Designing a minibinder against an Ignicoccus dihydroorotate dehydrogenase electron transfer subunit

The surface this binder covers consists of a short, partly aromatic helix and the strands and loops beside it. It belongs to the electron transfer subunit of dihydroorotate dehydrogenase from Ignicoccus. Every structure here is predicted, and every effect comes from a computed assessment of the interface rather than a measurement.

Target sequence: MFNFKVKEVLRAKRLNKNTYHLYVRWDEKPPVGTFFMVWLPGFEAIPLSVSGWYRGAVRFTIQVRGPTTKALFWATKVGLMGPLGREAPPPLGKPTLVAGGIGIAPLLYMYEEWGGTLLYGGRSAKDLIPVEGAIISTDDGSKGKKGTVLDLLEEVGAKRDIYACGPPAMLKALGQMSREKDLRGYGSTETMVKCGMGICGACAISKRLLCKEPWIPLREI

Starting binder, 67 residues: MKIRAEDFVDPDDFDEDDLADYPIIYAELDDDYVDIDVDDLPPGRYPVSVQDDDGKPRVKGPVTVED

A model of the two together, with the target as the first chain:
Amino acid sequence: MFNFKVKEVLRAKRLNKNTYHLYVRWDEKPPVGTFFMVWLPGFEAIPLSVSGWYRGAVRFTIQVRGPTTKALFWATKVGLMGPLGREAPPPLGKPTLVAGGIGIAPLLYMYEEWGGTLLYGGRSAKDLIPVEGAIISTDDGSKGKKGTVLDLLEEVGAKRDIYACGPPAMLKALGQMSREKDLRGYGSTETMVKCGMGICGACAISKRLLCKEPWIPLREI
Amino acid sequence: MKIRAEDFVDPDDFDEDDLADYPIIYAELDDDYVDIDVDDLPPGRYPVSVQDDDGKPRVKGPVTVED
Repeated sequence: MFNFKVKEVLRAKRLNKNTYHLYVRWDEKPPVGTFFMVWLPGFEAIPLSVSGWYRGAVRFTIQVRGPTTKALFWATKVGLMGPLGREAPPPLGKPTLVAGGIGIAPLLYMYEEWGGTLLYGGRSAKDLIPVEGAIISTDDGSKGKKGTVLDLLEEVGAKRDIYACGPPAMLKALGQMSREKDLRGYGSTETMVKCGMGICGACAISKRLLCKEPWIPLREI
Repeated sequence: MKIRAEDFVDPDDFDEDDLADYPIIYAELDDDYVDIDVDDLPPGRYPVSVQDDDGKPRVKGPVTVED
């Protein structure tokens, strides 16, 4: 059963040309690694990872990709359904967080809650959001190390509990690395999620429903 | 402060470049008007956002707050 609750938008903050934070009233701290279906009337509901929580507000970090994400910046109220998914398995020690592009969103929440080493990659400096303490790579070298976030991971030396979110190709490479080097970790991708309830199966990957288990052991990717 | 509903436009028609540093004033549409309270705001130029009867955002700006 879909049950959207109408909640006030408390703030929208531009982070770069195409990315913003949206703060929405929510009284209970969401588990780390969960997401919400977010609905603005007249637009499709979309899944957005929790990127943070501040007294009475859940934060989303949103890249403009179409009419819905463009309009959400100006919303005064939205429908929220969630939190959805399950809490990401907590790390045994300080984690290594590996973010590709907008995959930074859920890892911001992990970084705030667990600390650790945050590796953040993008195509160019203009595509990045500001993140204090992150180790940066850009494909074109415009900020941080020229290369991919996987180059950063190799340079830093991967430690147990890797949490990764980003493009499917990045996650696939990390899955291979996890199996080859016996590294413990979890990955998440924003696959098409339609129902958020585990019913429609559109989010199925490797016999798992991402709307139920958004964080999958890397070795299984 | 009251602002006529007809003064609000589709966000696609709104030029936000010089307002990027100011937070949005969120308001509610009451018939033909939007009533906002600016007493506690720092000086600045603020966009104002509402949702219309269909739930779509509409924007007016800038509202100038002076000392």

All mutations are in the binder. Each variant is made from, and compared with, the best design so far, called the incumbent.

1. What does serine in place of Ala20, a loop residue with no steady target contact, do to predicted affinity? It reduces it sharply. No reliable binding arrangement emerges, and the contacts offer no explanation for so large an effect.

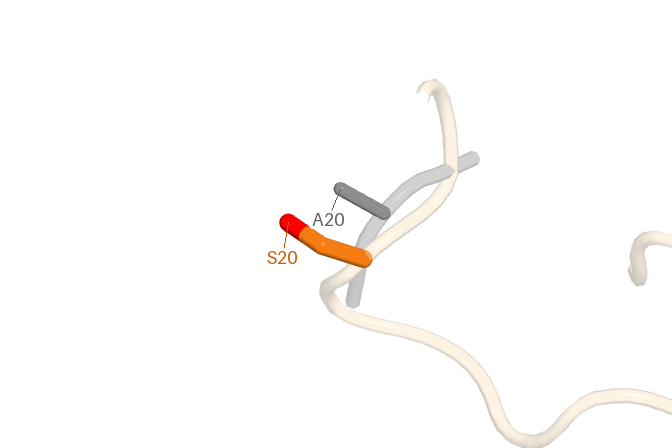
Serine in place of Ala20, overlaid on the earlier pose with no target residue near enough to draw; close-ups show old side chains in gray, new ones in orange and target residues in blue. The close-ups each come from a single predicted structure, whose polar contacts are dashed; the discussion ignores those that don't recur across predictions.

2. Do tyrosine in place of Glu16, isoleucine in place of Tyr26 and valine in place of Asp54 tighten or loosen the modelled complex? Loop residue Glu16 forms a salt bridge with target Arg14 and touches Trp74. Tyr26, on strand 2, lies against target Val9, Leu10, Arg11 and Thr76 and hydrogen-bonds to the Ala12 backbone, while loop residue Asp54 grazes Pro41 and Gly42. The modelled complex loosens greatly, and the binder's placement becomes uncertain. Isoleucine cannot supply the tyrosine's hydrogen bond, but any of the mutations could be responsible.

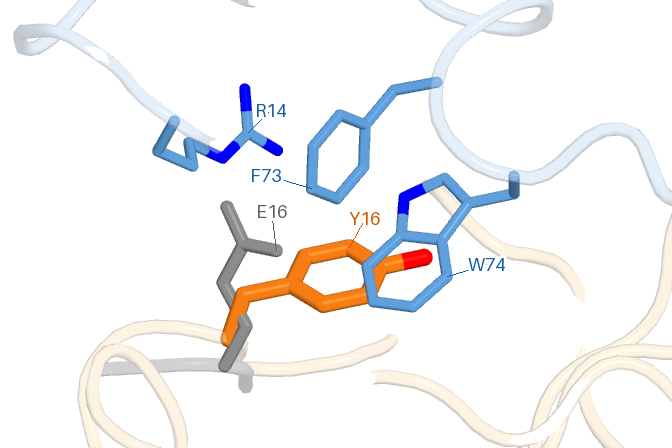
Tyrosine in place of Glu16, overlaid on the earlier pose, with target Arg14, Phe73 and Trp74.

3. Is it true that arginine in place of Gln51 with methionine in place of Pro57 would impair predicted recognition? Gln51, on strand 4, hydrogen-bonds to target Thr76 and the backbone of Thr76 and Lys77; Pro57, on strand 5, rests on target Leu40 and Trp74. It is true: predicted recognition suffers badly, with no dependable docking. Longer side chains may disturb these close fits, though their effects cannot be separated.

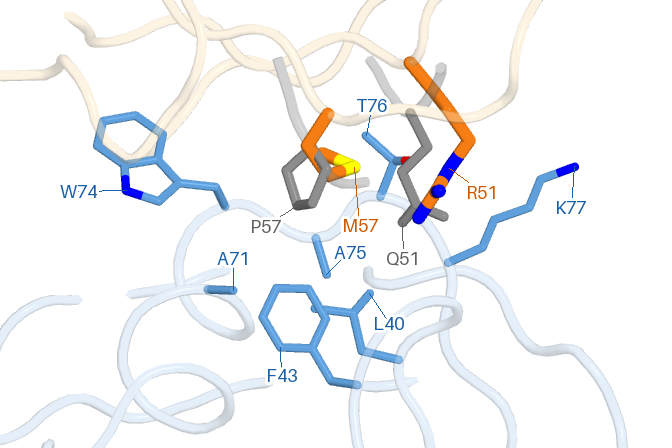
Arginine in place of Gln51 and methionine in place of Pro57, with target Leu40, Trp74, Thr76 and Lys77.

4. Does arginine in place of Tyr26, whose ring covers the target around Val9 to Arg11, improve predicted binding, or is it a liability? It is a serious predicted liability. Arginine still touches target Val9, Arg11 and Thr76 and hydrogen-bonds to the backbone of Phe73 and Ala75, but loses Leu10 and the Ala12 bond. A flat, neutral ring probably suits this site better than a flexible positive side chain beside target Arg11.

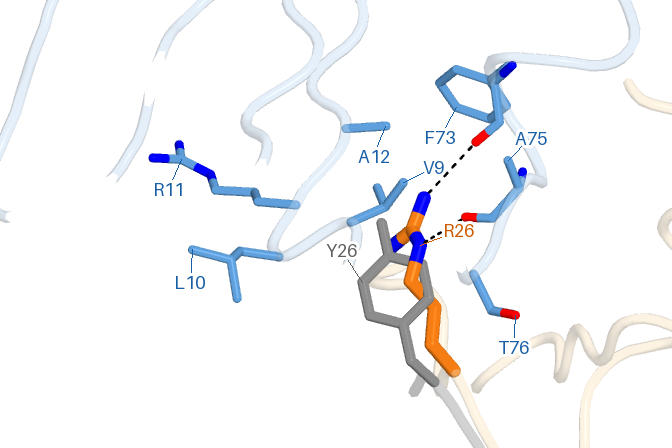
Arginine in place of Tyr26, with target Val9, Leu10, Arg11, Ala12, Phe73, Ala75 and Thr76.

5. With phenylalanine in place of Glu16, the partner of target Arg14 and Trp74, would the predicted binder be poorer? No, it is predicted to be better, and becomes the incumbent. The new ring meets target Phe73. Binder Asp17 takes over the salt bridge to Arg14, and binder Ala20 now touches Arg14 and Phe73. The loop seems to gain aromatic packing while keeping a charge pair.

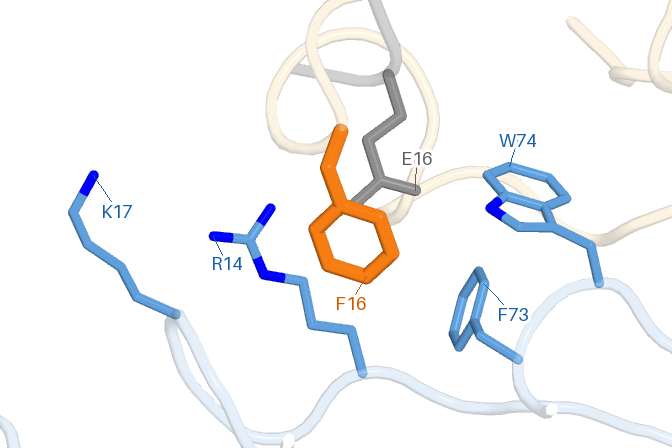
Phenylalanine in place of Glu16, with the earlier binder overlaid on the new pose and target Arg14, Lys17, Phe73 and Trp74 drawn.

6. What do leucine in place of Pro11 and phenylalanine in place of Pro57 do to predicted affinity? Both prolines lie against target Trp74, Pro11 from a loop, and Pro57 also reaches Leu40 and Ala71. Predicted affinity falls steeply, and no convincing complex forms. Compact, rigid prolines may fit around the tryptophan better than larger residues, although neither mutation is tested alone.

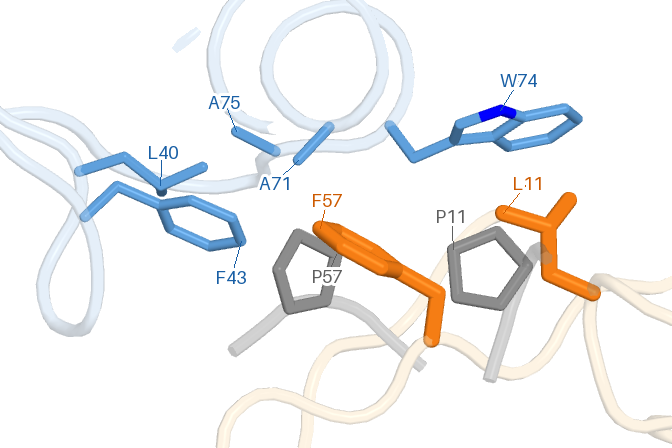
Leucine in place of Pro11 and phenylalanine in place of Pro57, with target Leu40, Phe43, Ala71 and Trp74.

7. Do glutamine in place of Glu28, asparagine in place of Val50 and methionine in place of Val59 tighten or loosen the modelled complex? Loop residue Glu28 pairs with target Lys77, Val50 on strand 4 skims Thr76, and Val59 on strand 5 touches Trp74. The modelled complex loosens severely and has no trustworthy arrangement. Valines favor strands, so replacing them may unsettle the sheet, but the cause is unresolved.

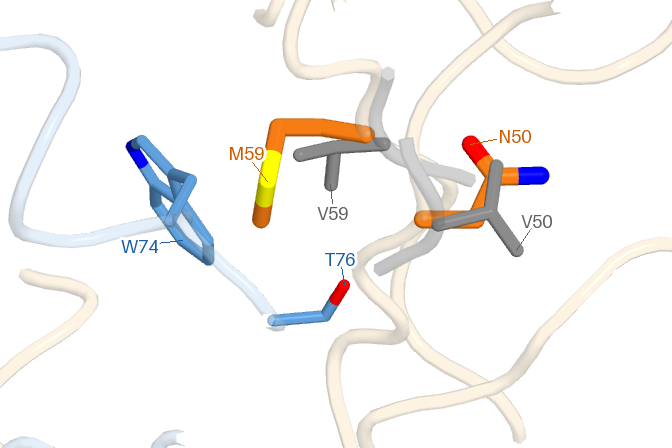
Asparagine in place of Val50 and methionine in place of Val59, overlaid on the earlier pose, with target Trp74 and Thr76.

8. Is it true that lysine in place of Ile24 with tyrosine in place of Glu28 would impair predicted recognition? Ile24, on strand 2, sits against target Phe73 and Trp74, and Glu28 forms a salt bridge with Lys77. Yes, predicted recognition is heavily impaired, and the binder finds no clear position. Putting a charge into a hydrophobic contact is a plausible cause, though the tyrosine may contribute.

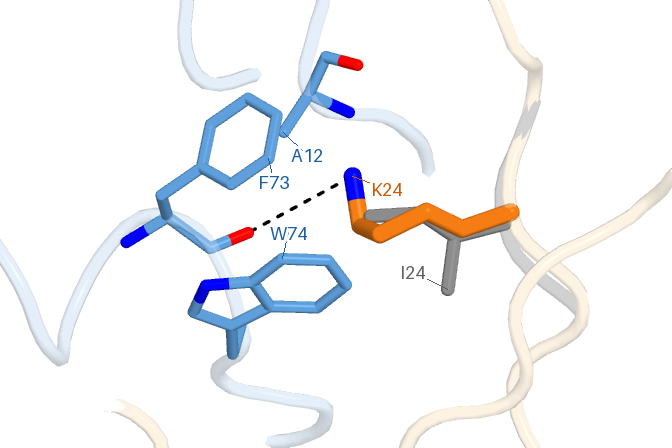
Lysine in place of Ile24, with target Ala12, Phe73 and Trp74.

9. Does arginine in place of Lys56, a strand 5 residue that only brushes target Pro41, Gly42 and Phe43, improve predicted binding, or is it a liability? It is a predicted liability. Arginine lies against Phe43 and hydrogen-bonds to the Gly42 backbone, so the contacts do not explain the decline.

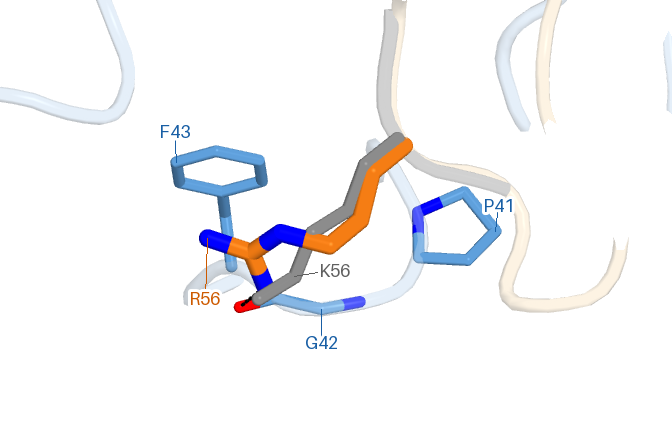
Arginine in place of Lys56, with target Pro41, Gly42 and Phe43.

10. With leucine in place of Asp12, alanine in place of Pro47 and arginine in place of Lys56, would the predicted binder be poorer? Loop residue Asp12 pairs with target Lys70, Pro47 on strand 4 touches Trp74, and Lys56 skirts Pro41 to Phe43. No, it is predicted to be better, and all three mutations enter the incumbent. Leu12 nestles against target Phe43, Pro67 and Lys70, Ala47 keeps the Trp74 contact, and Arg56 meets Phe43. The backbone of binder Phe14 gains a hydrogen bond to Lys70 and Phe16 reaches target Tyr20, while Glu28 loses its salt bridge. Since Arg56 alone is unfavorable, the gain probably needs Leu12 or Ala47. Leucine's hydrophobic packing is an appealing explanation, but is not isolated.

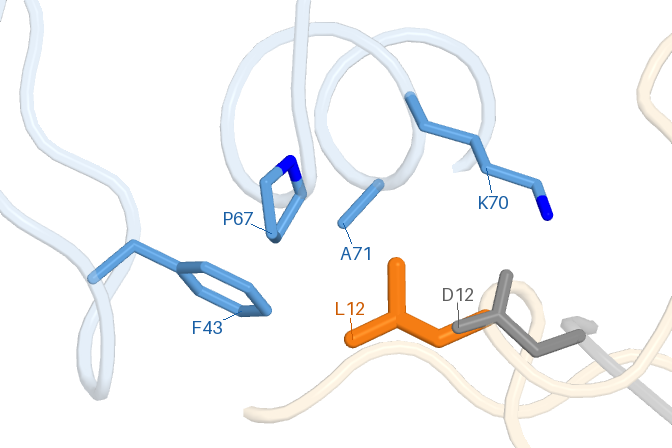
Leucine in place of Asp12, with target Phe43, Pro67, Lys70 and Ala71.

11. What does tyrosine in place of Gln51, which hydrogen-bonds to target Thr76 and Lys77, do to predicted affinity? It lowers it drastically, leaving no credible docking. Glutamine's amide can both donate and accept hydrogen bonds along a backbone edge, in a geometry that neither tyrosine nor the earlier arginine is likely to reproduce.

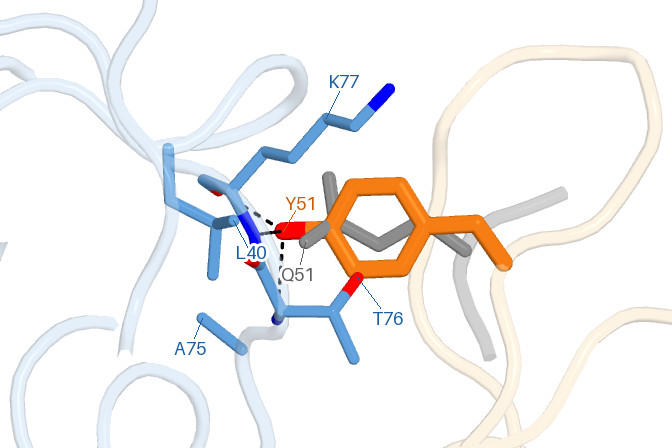
Tyrosine in place of Gln51, with target Leu40, Ala75, Thr76 and Lys77.

12. Do glutamine in place of Pro11 and asparagine in place of Ser49 tighten or loosen the modelled complex? Pro11 touches target Ala71 and Trp74, and Ser49, on strand 4, hydrogen-bonds to the Trp74 backbone. The modelled complex becomes far looser, and its geometry uncertain. Either the proline's shape or the serine's short reach could be what is missed.

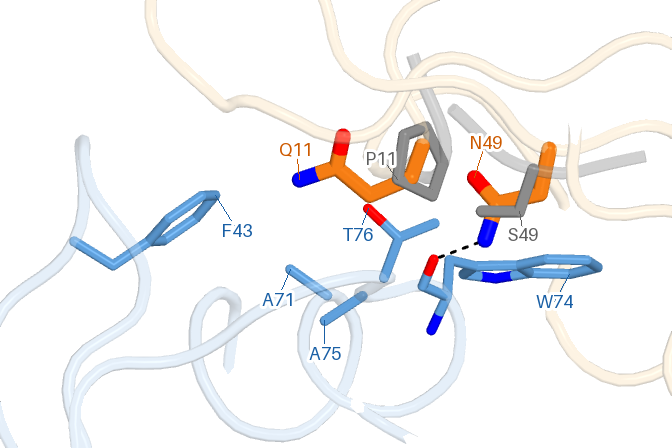
Glutamine in place of Pro11 and asparagine in place of Ser49, with target Ala71, Trp74, Ala75 and Thr76.

13. Is it true that tryptophan in place of Leu12, methionine in place of Asp54 and leucine in place of Gly55 would impair predicted recognition? Leu12 sits among target Phe43, Pro67 and Lys70; Asp54 grazes Pro41, and Gly55, on strand 5, grazes Leu40 and Pro41. It is true, and the predicted loss is large. Trp12 scarcely reaches Lys70, Met54 remains peripheral, Leu55 meets Pro41, and Arg56 leaves Phe43. Tryptophan may be too bulky for the leucine's site, though losing glycine could also strain the backbone.

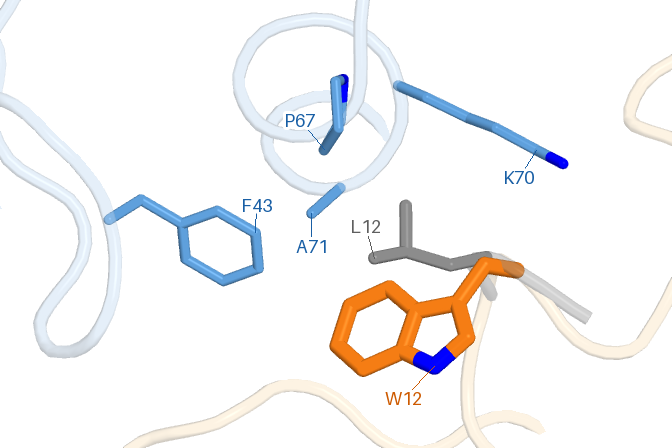
Tryptophan in place of Leu12, with target Phe43, Pro67, Lys70 and Ala71.

14. Does asparagine in place of Ala20, which now touches target Arg14 and Phe73, improve predicted binding, or is it a liability? It is a major predicted liability. Asn20 makes no lasting target contact. Binder Asp21 loses a salt bridge with Arg14, Phe14 leaves Trp74 and Pro11 leaves Ala71, although Leu12 reaches Ala71 and Asp17 meets target Lys17. The larger side chain may displace the loop.

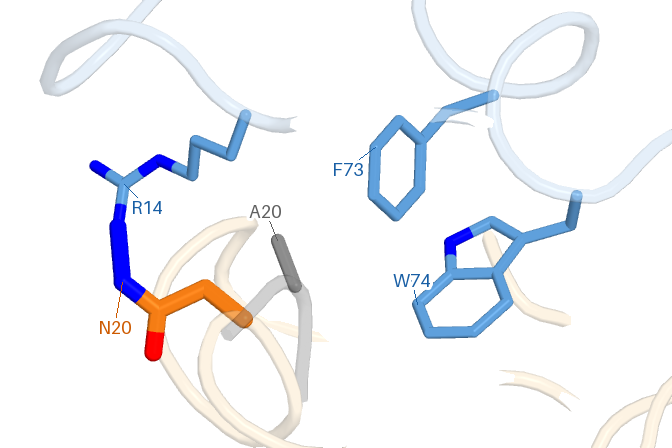
Asparagine in place of Ala20, with target Arg14, Phe73 and Trp74.

15. With serine in place of Ala20 and lysine in place of Asp54, would the predicted binder be poorer? Ala20 lies against target Arg14 and Phe73, and Asp54 only skims Pro41. No, it is predicted to be better, and both mutations are kept. Ser20 retains alanine's contacts and adds a hydrogen bond to Arg14, while Lys54 stays marginal. Binder Asp17 loses its salt bridge, and Pro11 its Ala71 contact. Serine is strongly unfavorable in the starting design, so any benefit may depend on the loop now lying against Arg14. A contribution from lysine cannot be excluded.

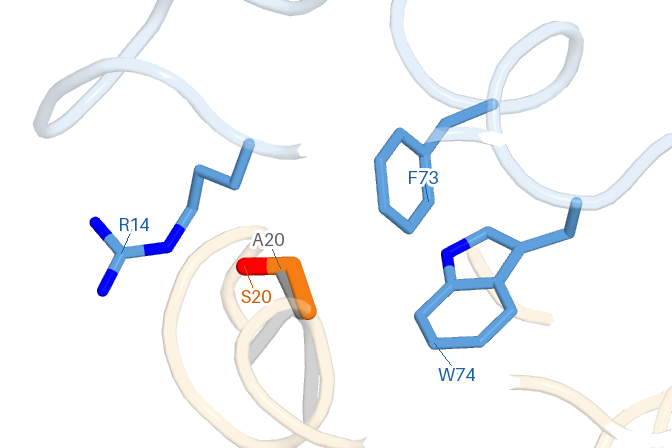
Serine in place of Ala20, with target Arg14, Phe73 and Trp74.

Variant 15 is the best overall, with a confidently modelled interface and far better predicted binding than the start. It carries Leu12, Phe16, Ser20, Ala47, Lys54 and Arg56.

Final binder: MKIRAEDFVDPLDFDFDDLSDYPIIYAELDDDYVDIDVDDLPPGRYAVSVQDDKGRPRVKGPVTVED

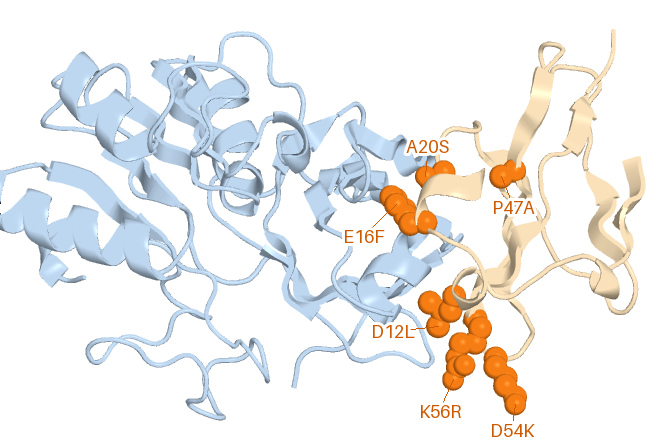
The final complex, with the target pale blue, the binder pale orange and side chains that differ from the start as orange spheres.

The predictions favor a hydrophobic cradle around target Trp74, formed by binder Pro11, Phe14, Leu19, Ile24, Ala47, Pro57 and Val59. Beside it, they favor an aromatic ring at binder position 16, which in the final design meets target Phe73, Tyr20 and Val64, and tyrosine at 26 for target Val9 to Ala12. The best design also has a medium-sized aliphatic residue at 12, against target Phe43, Pro67 and Lys70.

Polar positions appear to need exact reach: binder Gln51 for target Thr76 and Lys77, Ser49 for the Trp74 backbone, and a small residue at 20, with Asp21 nearby, for Arg14. Individual salt bridges seem more expendable, since those to target Lys70 and Lys77 disappear as the design improves.

The predictions argue against arginine at binder position 26, tyrosine at 51 and asparagine at 20. Less certainly, because these mutations come in groups, they discourage charge at 24, tryptophan at 12 and larger residues around target Trp74. Ser20 and Arg56 are each unfavorable alone on an earlier design, so their value appears to depend on the surrounding sequence.